Mutating a helical minibinder against a Shimwellia lipoprotein

The starting design was a minibinder of 74 residues arranged in three helices. Its target was a putative lipoprotein from Shimwellia, possibly just one domain of that protein, and modelling could not say with confidence where on it the binder sat. All structures and changes in binding described here were computed, and none was measured.

Target sequence: MRPGRYLKIVAPVLCLTLTACAPRSEVRQIRQEVTSLNNQMDQLSDQSIALSRQNALNAASEQGAYLLPEANGPAKLYSQLGTLVITLDPAQNINGRMQTVMHIHTQSGRALPAFSAQVVWGQLTGTVGHPVETETRHKTVRFPAALARTQIDQSVELPGLINDENTFIRVHNIQPLAQ

Starting binder sequence: DEEKEELLKKYQEYHQRLLQKAEEEGIVDLKFLKKIRKKFRAEGFQLMFKRVADNPELRAAVEEQYQEFLKEVQ

Here is the predicted structure of the unmutated complex.
Amino acid sequence: MRPGRYLKIVAPVLCLTLTACAPRSEVRQIRQEVTSLNNQMDQLSDQSIALSRQNALNAASEQGAYLLPEANGPAKLYSQLGTLVITLDPAQNINGRMQTVMHIHTQSGRALPAFSAQVVWGQLTGTVGHPVETETRHKTVRFPAALARTQIDQSVELPGLINDENTFIRVHNIQPLAQ
Amino acid sequence: DEEKEELLKKYQEYHQRLLQKAEEEGIVDLKFLKKIRKKFRAEGFQLMFKRVADNPELRAAVEEQYQEFLKEVQ
Repeated sequence: MRPGRYLKIVAPVLCLTLTACAPRSEVRQIRQEVTSLNNQMDQLSDQSIALSRQNALNAASEQGAYLLPEANGPAKLYSQLGTLVITLDPAQNINGRMQTVMHIHTQSGRALPAFSAQVVWGQLTGTVGHPVETETRHKTVRFPAALARTQIDQSVELPGLINDENTFIRVHNIQPLAQ
Repeated sequence: DEEKEELLKKYQEYHQRLLQKAEEEGIVDLKFLKKIRKKFRAEGFQLMFKRVADNPELRAAVEEQYQEFLKEVQ
């Protein structure tokens, strides 16, 4: 007969266990906030690094202007039409197709005739002084004429573009188009 | 939250000055950039520790992510 075992109920222990529970939603929110802050700082740092690499590539380039997708900043292209300033929007995957918008104007602000350019894209290895392009693709893109102090905004599809830290886009071979 | 936005603004201004210097000189010291990134992420963690100072479980959550950060920058 073991009747004394049921009389040892200690209510204070149960109360202590209930007060020990932490709100899991509040812990999750703090983790998410830390992650968000770090991601924003990392994104700014990654843009800065990419733009610095783009500028270094272009300072050494004899093959047109490099545009790194993450750089989010302008490149100058010296051409027979004068110095062109080129910017890209972030590349987007729309319906399985990688595309961007190219923004082009003259550094001087003068008007542009209709023209074509070659666009090359792929993966970049090596150094900024001796880059090695791999898995390259290219196409000729036609651009409309632009009035003085205006910008061309042209959607460009880049099939097979892989959007990572080794991705490059290069623009060269600017040629005015006959009317 | 004003402190967080002030930290991010300070970081953004620092990056703008680095980018301007890189455009003038053509090359950025990536080792130095990594140092600055590490410094500002550590300041972000200090801000989060301050905000959760009164709650041991929230401090533990921030500490866990801080230890992961330290592993990444090794």

Each round made one or more mutations in the running best, initially the starting design, and compared the variant with it. Mutations were always in the binder.

In round 1, K4→Q/F40→W/E64→Y/Q65→H was a predicted loss for binding. The set removed charges from helices 1 and 3, enlarged an aromatic ring in helix 2 and exchanged an amide in helix 3 for an imidazole. Neither design had a reliable placement on the target, so no contact could explain the loss.

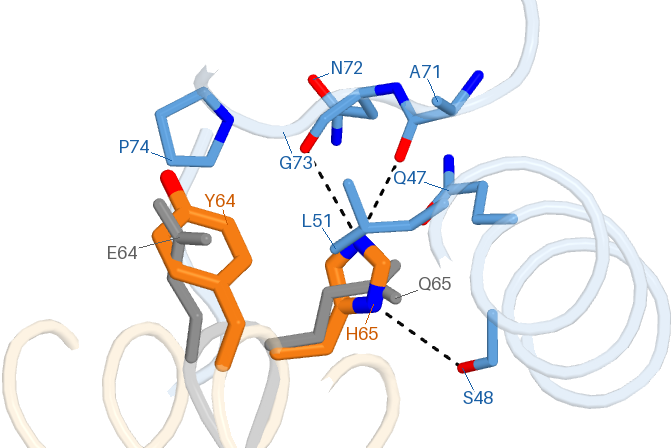
Q65→H and E64→Y near target Q47, S48 and L51, with the old binder overlaid on the new pose, old side chains in gray, new ones in orange and target residues in blue. Dashes in these pictures mark polar contacts in a single prediction; only those that persist from model to model count as bonds in the text.

In round 2, with the binder carrying H15→N, its affinity was predicted to fall. Asparagine can still form hydrogen bonds, but it is smaller than histidine and generally less suited to a helix. Either difference might have mattered in helix 1, although the docking remained too uncertain to tell.

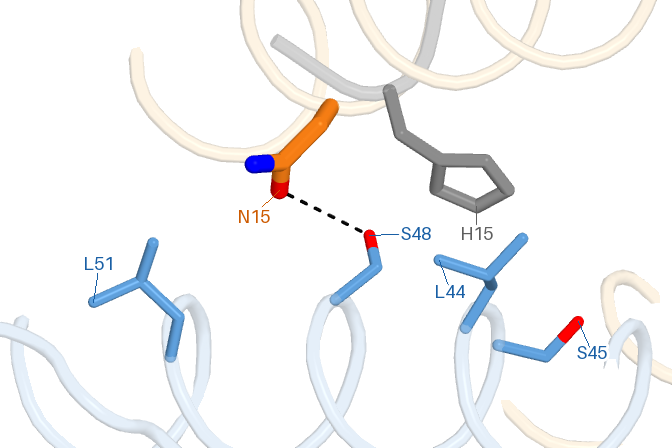
H15→N beside target L44, S45, S48 and L51.

For the M48→T variant of round 3, computed affinity fell relative to the running best. A long, flexible, nonpolar side chain in helix 2 became a short, β-branched one. This may have cost packing surface or helix stability, but there was no dependable interface to inspect.

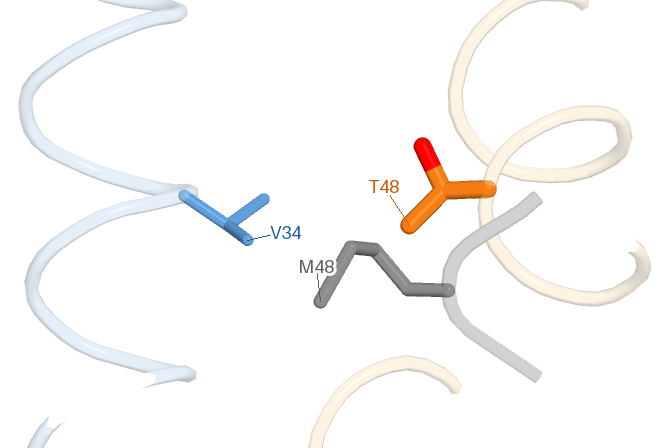
M48→T near target V34, with the old binder overlaid on the new pose.

In round 4, Q65→D lowered predicted binding. Aspartate shortened this helix 3 side chain and gave it a negative charge. With the binder's position unresolved, the cause stayed open.

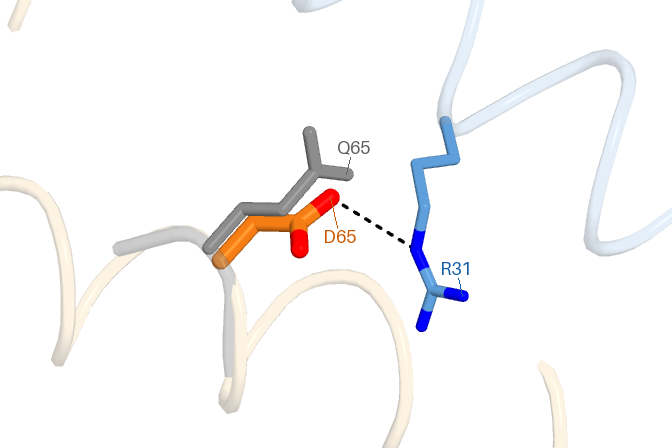
Q65→D near target R31, with the old binder overlaid on the new pose.

Round 5 tried E23→H/G26→Y/E57→V/L58→W, and the variant was predicted to bind worse. Helices 1 and 3 each lost an acid, while a loop glycine and a helix 3 leucine became bulky aromatics. No clear binding mode emerged, and the effects could not be separated.

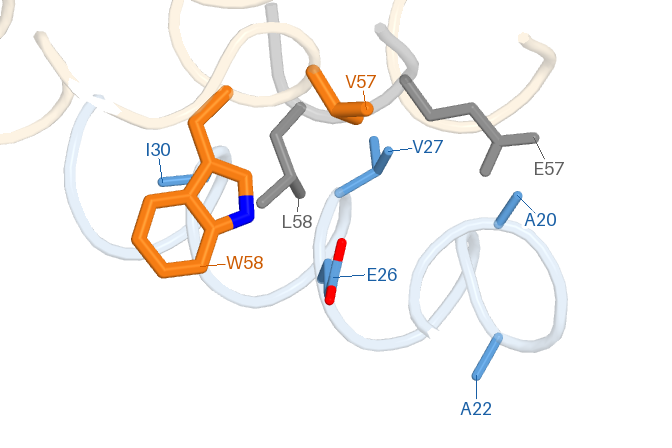
L58→W and E57→V with target A20, A22, E26, V27 and I30.

In round 6, the R37→P variant's modelled affinity sank below the running best. Proline lacks the backbone amide hydrogen that a helix uses for hydrogen bonding, so it plausibly disturbed helix 2. There were no trustworthy contacts to compare.

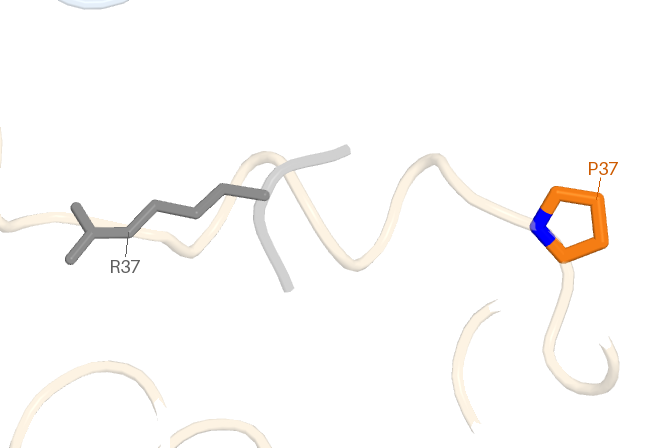
R37→P with the old binder overlaid on the new pose and no target residue close enough to draw.

In round 7, R41→L was a computed loss for binding. It replaced a positive charge in helix 2 with a hydrophobic group. The binder still had no settled position, leaving the result unexplained.

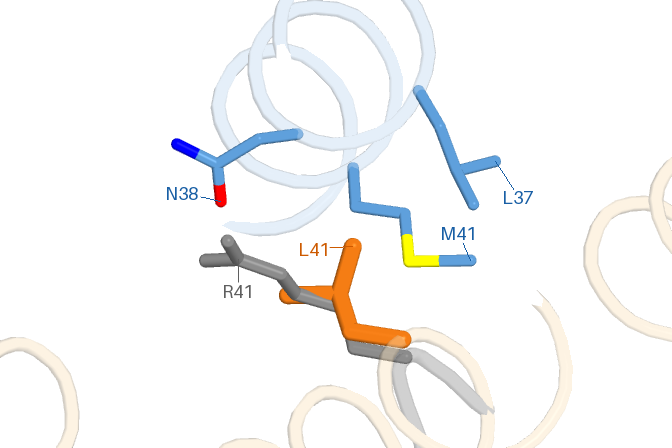
R41→L near target L37, N38 and M41, with the old binder overlaid on the new pose.

In round 8, with the binder carrying D1→N/L19→Q/A61→Y/V62→L, its affinity was expected to fall. The set neutralized the first side chain, made a helix 1 leucine polar and added bulk to helix 3. Uncertain docking prevented tracing the loss to any one change.

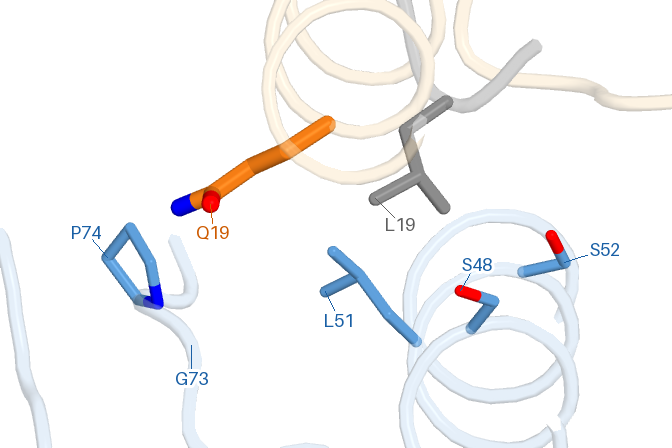
L19→Q with target S48, L51, S52, G73 and P74.

For the Y11→F/H15→N/E23→Q/F45→L variant of round 9, predicted affinity fell. Helix 1 lost a hydroxyl, an imidazole and a charge, and helix 2 lost a ring. H15→N may have contributed, having been unfavorable alone, but the interface was again undefined. The starting design remained the running best.

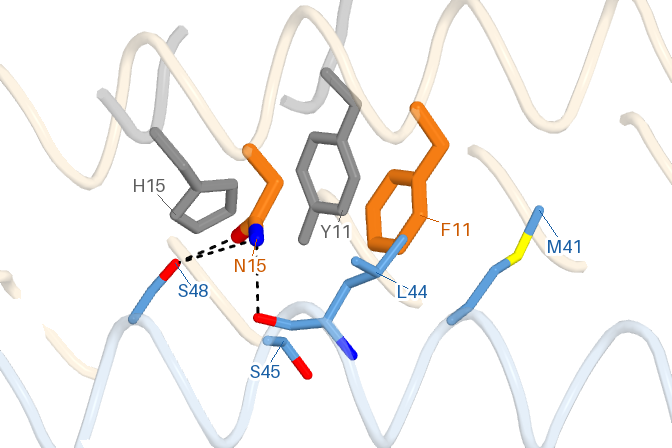
H15→N and Y11→F beside target M41, L44, S45 and S48.

In round 10, V28→Y/F32→S/R37→K/E57→D greatly raised predicted binding, and the binder took up a well-defined position along a helical stretch of the target. The binder's loop residue Y28 rested against target A56 and V128. In helix 2, binder K37 formed salt bridges with target D42 and D46 and lay against target I49. Binder S32, also in helix 2, made no lasting contact, and binder D57 in helix 3 only grazed target A22 and I30.

Lysine suits such a site because its charged tip can pair with acids while its hydrocarbon stem covers a nonpolar neighbor, and tyrosine offers more reach and surface than valine. These were plausible sources of the gain, though no mutation was tested alone. All four were carried forward.

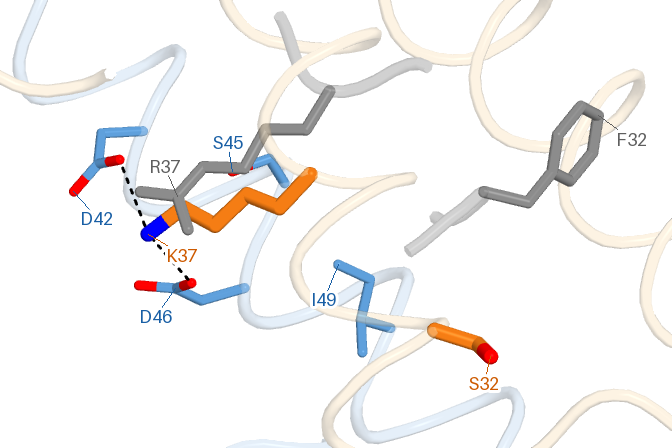
R37→K and F32→S with target D42, S45, D46 and I49, the old binder overlaid on the new pose.

Round 11 tried P56→L/A60→V/A61→G/Q67→L, and the variant was predicted to bind far worse. Of these helix 3 residues, only A61 had made steady contact, with target V34. Glycine removed that methyl group and may have loosened the helix, but the other mutations could also have contributed. The variant could no longer be placed reliably.

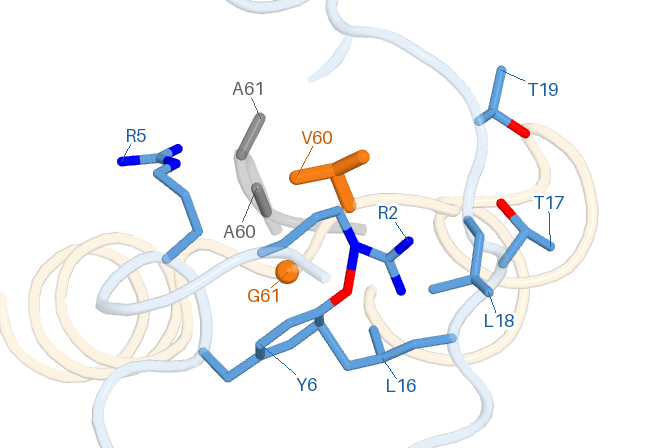
A61→G and A60→V with target R2, R5, Y6 and L16 to T19, the variant overlaid on the earlier design's pose.

In round 12, the Y11→F/Y28→F/K37→R/Q65→F variant's computed affinity sank far below the running best, and its docking became uncertain. Every mutation altered an interface residue. Besides the contacts of binder Y28 and K37, binder Y11 had leaned on target M41, and binder Q65 had hydrogen-bonded to target T35 and N38. Phenylalanine cannot make those bonds, and arginine may fit the acidic pair less well than lysine, but neither explanation was isolated.

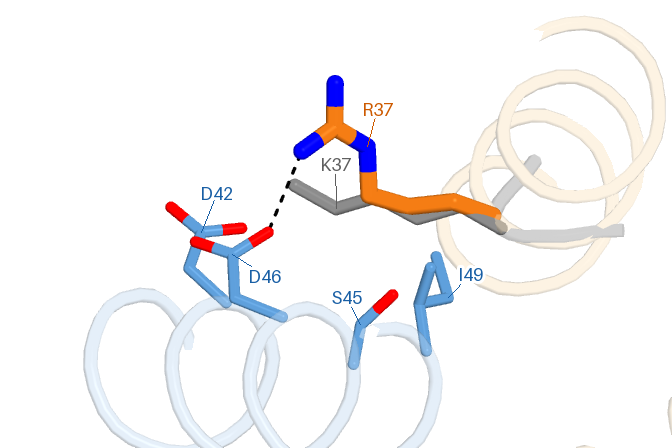
K37→R beside target D42, S45, D46 and I49.

In round 13, Q20→K was predicted to be about neutral for binding. Neither side chain at this helix 1 position engaged the target consistently, which probably explains the tolerance. Elsewhere, binder Q65 lost its packing against target N38 at no evident cost. The mutation was not kept.

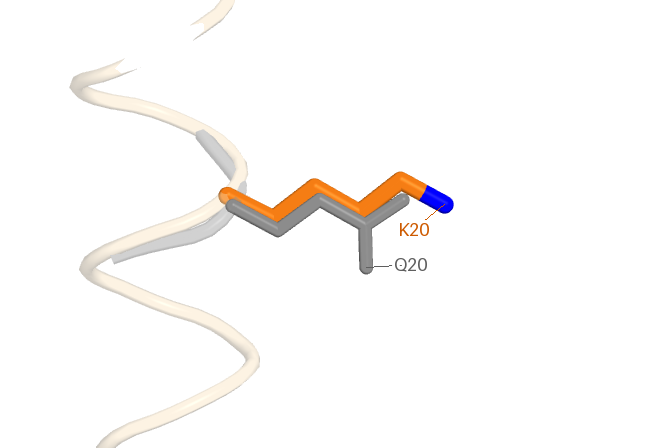
Q20→K, with no target residue near enough to draw.

In round 14, with the binder carrying Y28→T/K37→H/E63→L/E64→D, its affinity was predicted to fall sharply, and no clear placement survived. Threonine lacks the ring that had reached target A56 and V128, while histidine, shorter than lysine and mostly uncharged, is a poor partner for target D42 and D46. These seemed likelier causes than the helix 3 changes, since binder E63 had made no stable contact and binder E64 had only brushed target R31.

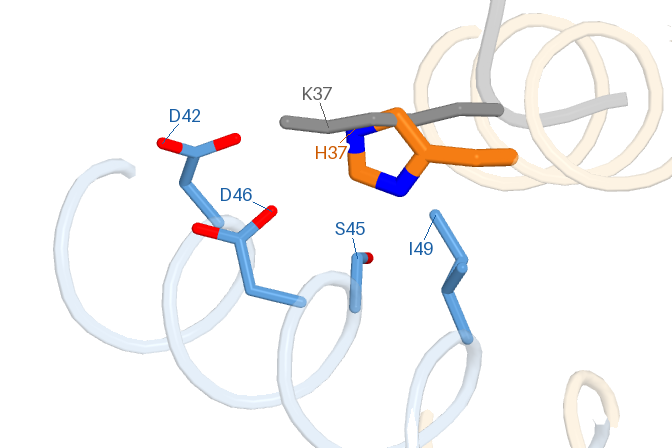
K37→H beside target D42, S45, D46 and I49.

For the K34→R variant of round 15, predicted affinity rose relative to the running best. Both side chains formed a salt bridge from helix 2 to E165 in a target loop, and binder Q65 again lost its packing against target N38, so the contacts alone did not explain the gain. Arginine's longer reach and flat guanidinium group may have paired better with the carboxylate. The mutation was carried forward.

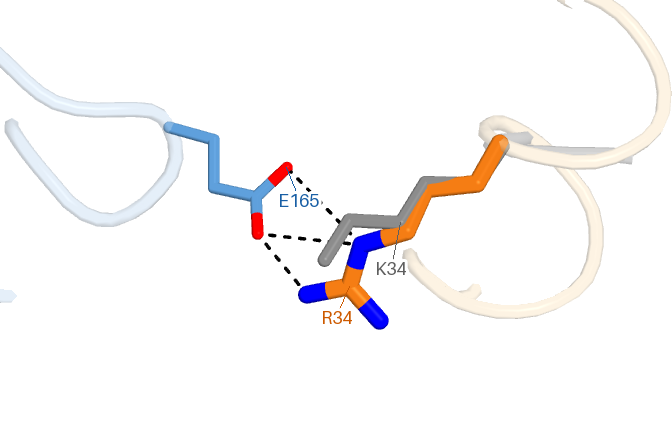
K34→R with target E165.

In round 16, R34→L lowered modelled binding. The salt bridge to target E165 disappeared, and leucine found no steady partner. Binder L47 gained contact with target M41, while binder L19 lost contact with target I49. The order of arginine, then lysine, then leucine suggested that binder position 34 benefits from a positive charge, and arginine was retained.

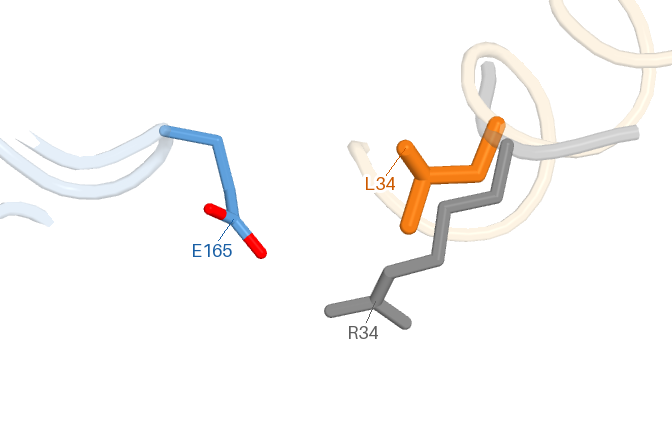
R34→L with target E165.

Round 17 tried L19→W, and the variant was predicted to bind far worse. In helix 1, leucine had nestled against target S48, I49 and S52. Tryptophan instead met target S45, S48 and I49, and the binder shifted. Binder Y28, K37 and F40 gained contacts with target S52, S45 and M41, respectively, but binder K4, L7 and L8 lost their packing against target L37, M41 and L44. The large ring apparently pried the start of helix 1 away from this hydrophobic strip. The mutation was discarded.

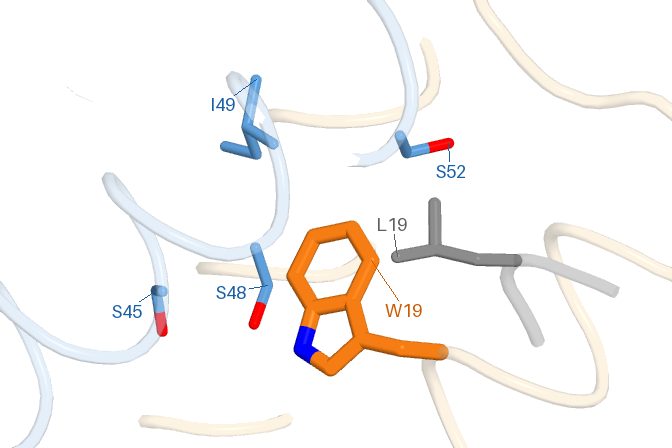
L19→W among target S45, S48, I49 and S52.

The best design overall came from round 15 and carried V28→Y/F32→S/K34→R/R37→K/E57→D. It had a confidently modelled interface and was predicted to bind far better than the start.

Final binder sequence: DEEKEELLKKYQEYHQRLLQKAEEEGIYDLKSLRKIKKKFRAEGFQLMFKRVADNPDLRAAVEEQYQEFLKEVQ

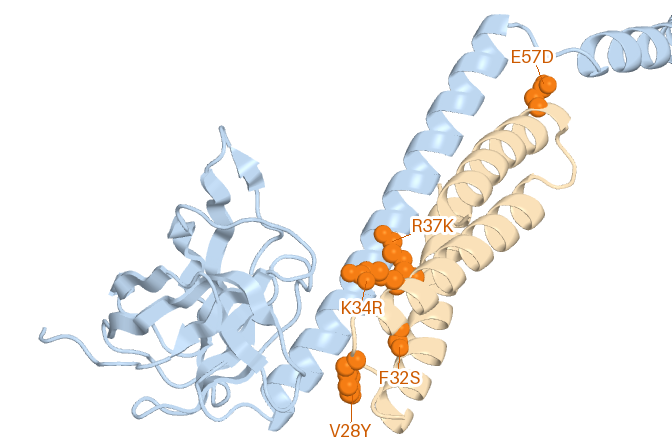
The final complex, with the target in pale blue, the binder in pale orange and side chains that differ from the start as orange spheres.

The predictions favor a binder that covers the target's nonpolar helical face from I30 to A56. In the final model, binder L7, L8, Y11, H15 and L19 lined target M41 to S52, with the histidine hydrogen-bonding to target S48. Binder L33 and F40 met target I49, binder M48 covered target L37 and M41, and binder L58, A61 and V62 together covered target I30 and V34. At the far end, binder Y28 reached target A56 and V128.

Around that face, the predictions favor matched charges and hydrogen bonds: binder lysine at 37 for target D42 and D46, arginine at 34 for target E165, glutamate at 64 for target R31, and glutamine at 65 for target T35 and N38. Of these, only the arginine was isolated as a gain. The predictions argue against leucine at binder position 34, proline at 37, and the shorter asparagine, threonine and aspartate at 15, 48 and 65, respectively. At binder position 19 they favor a medium-sized hydrophobic residue such as leucine over one as bulky as tryptophan.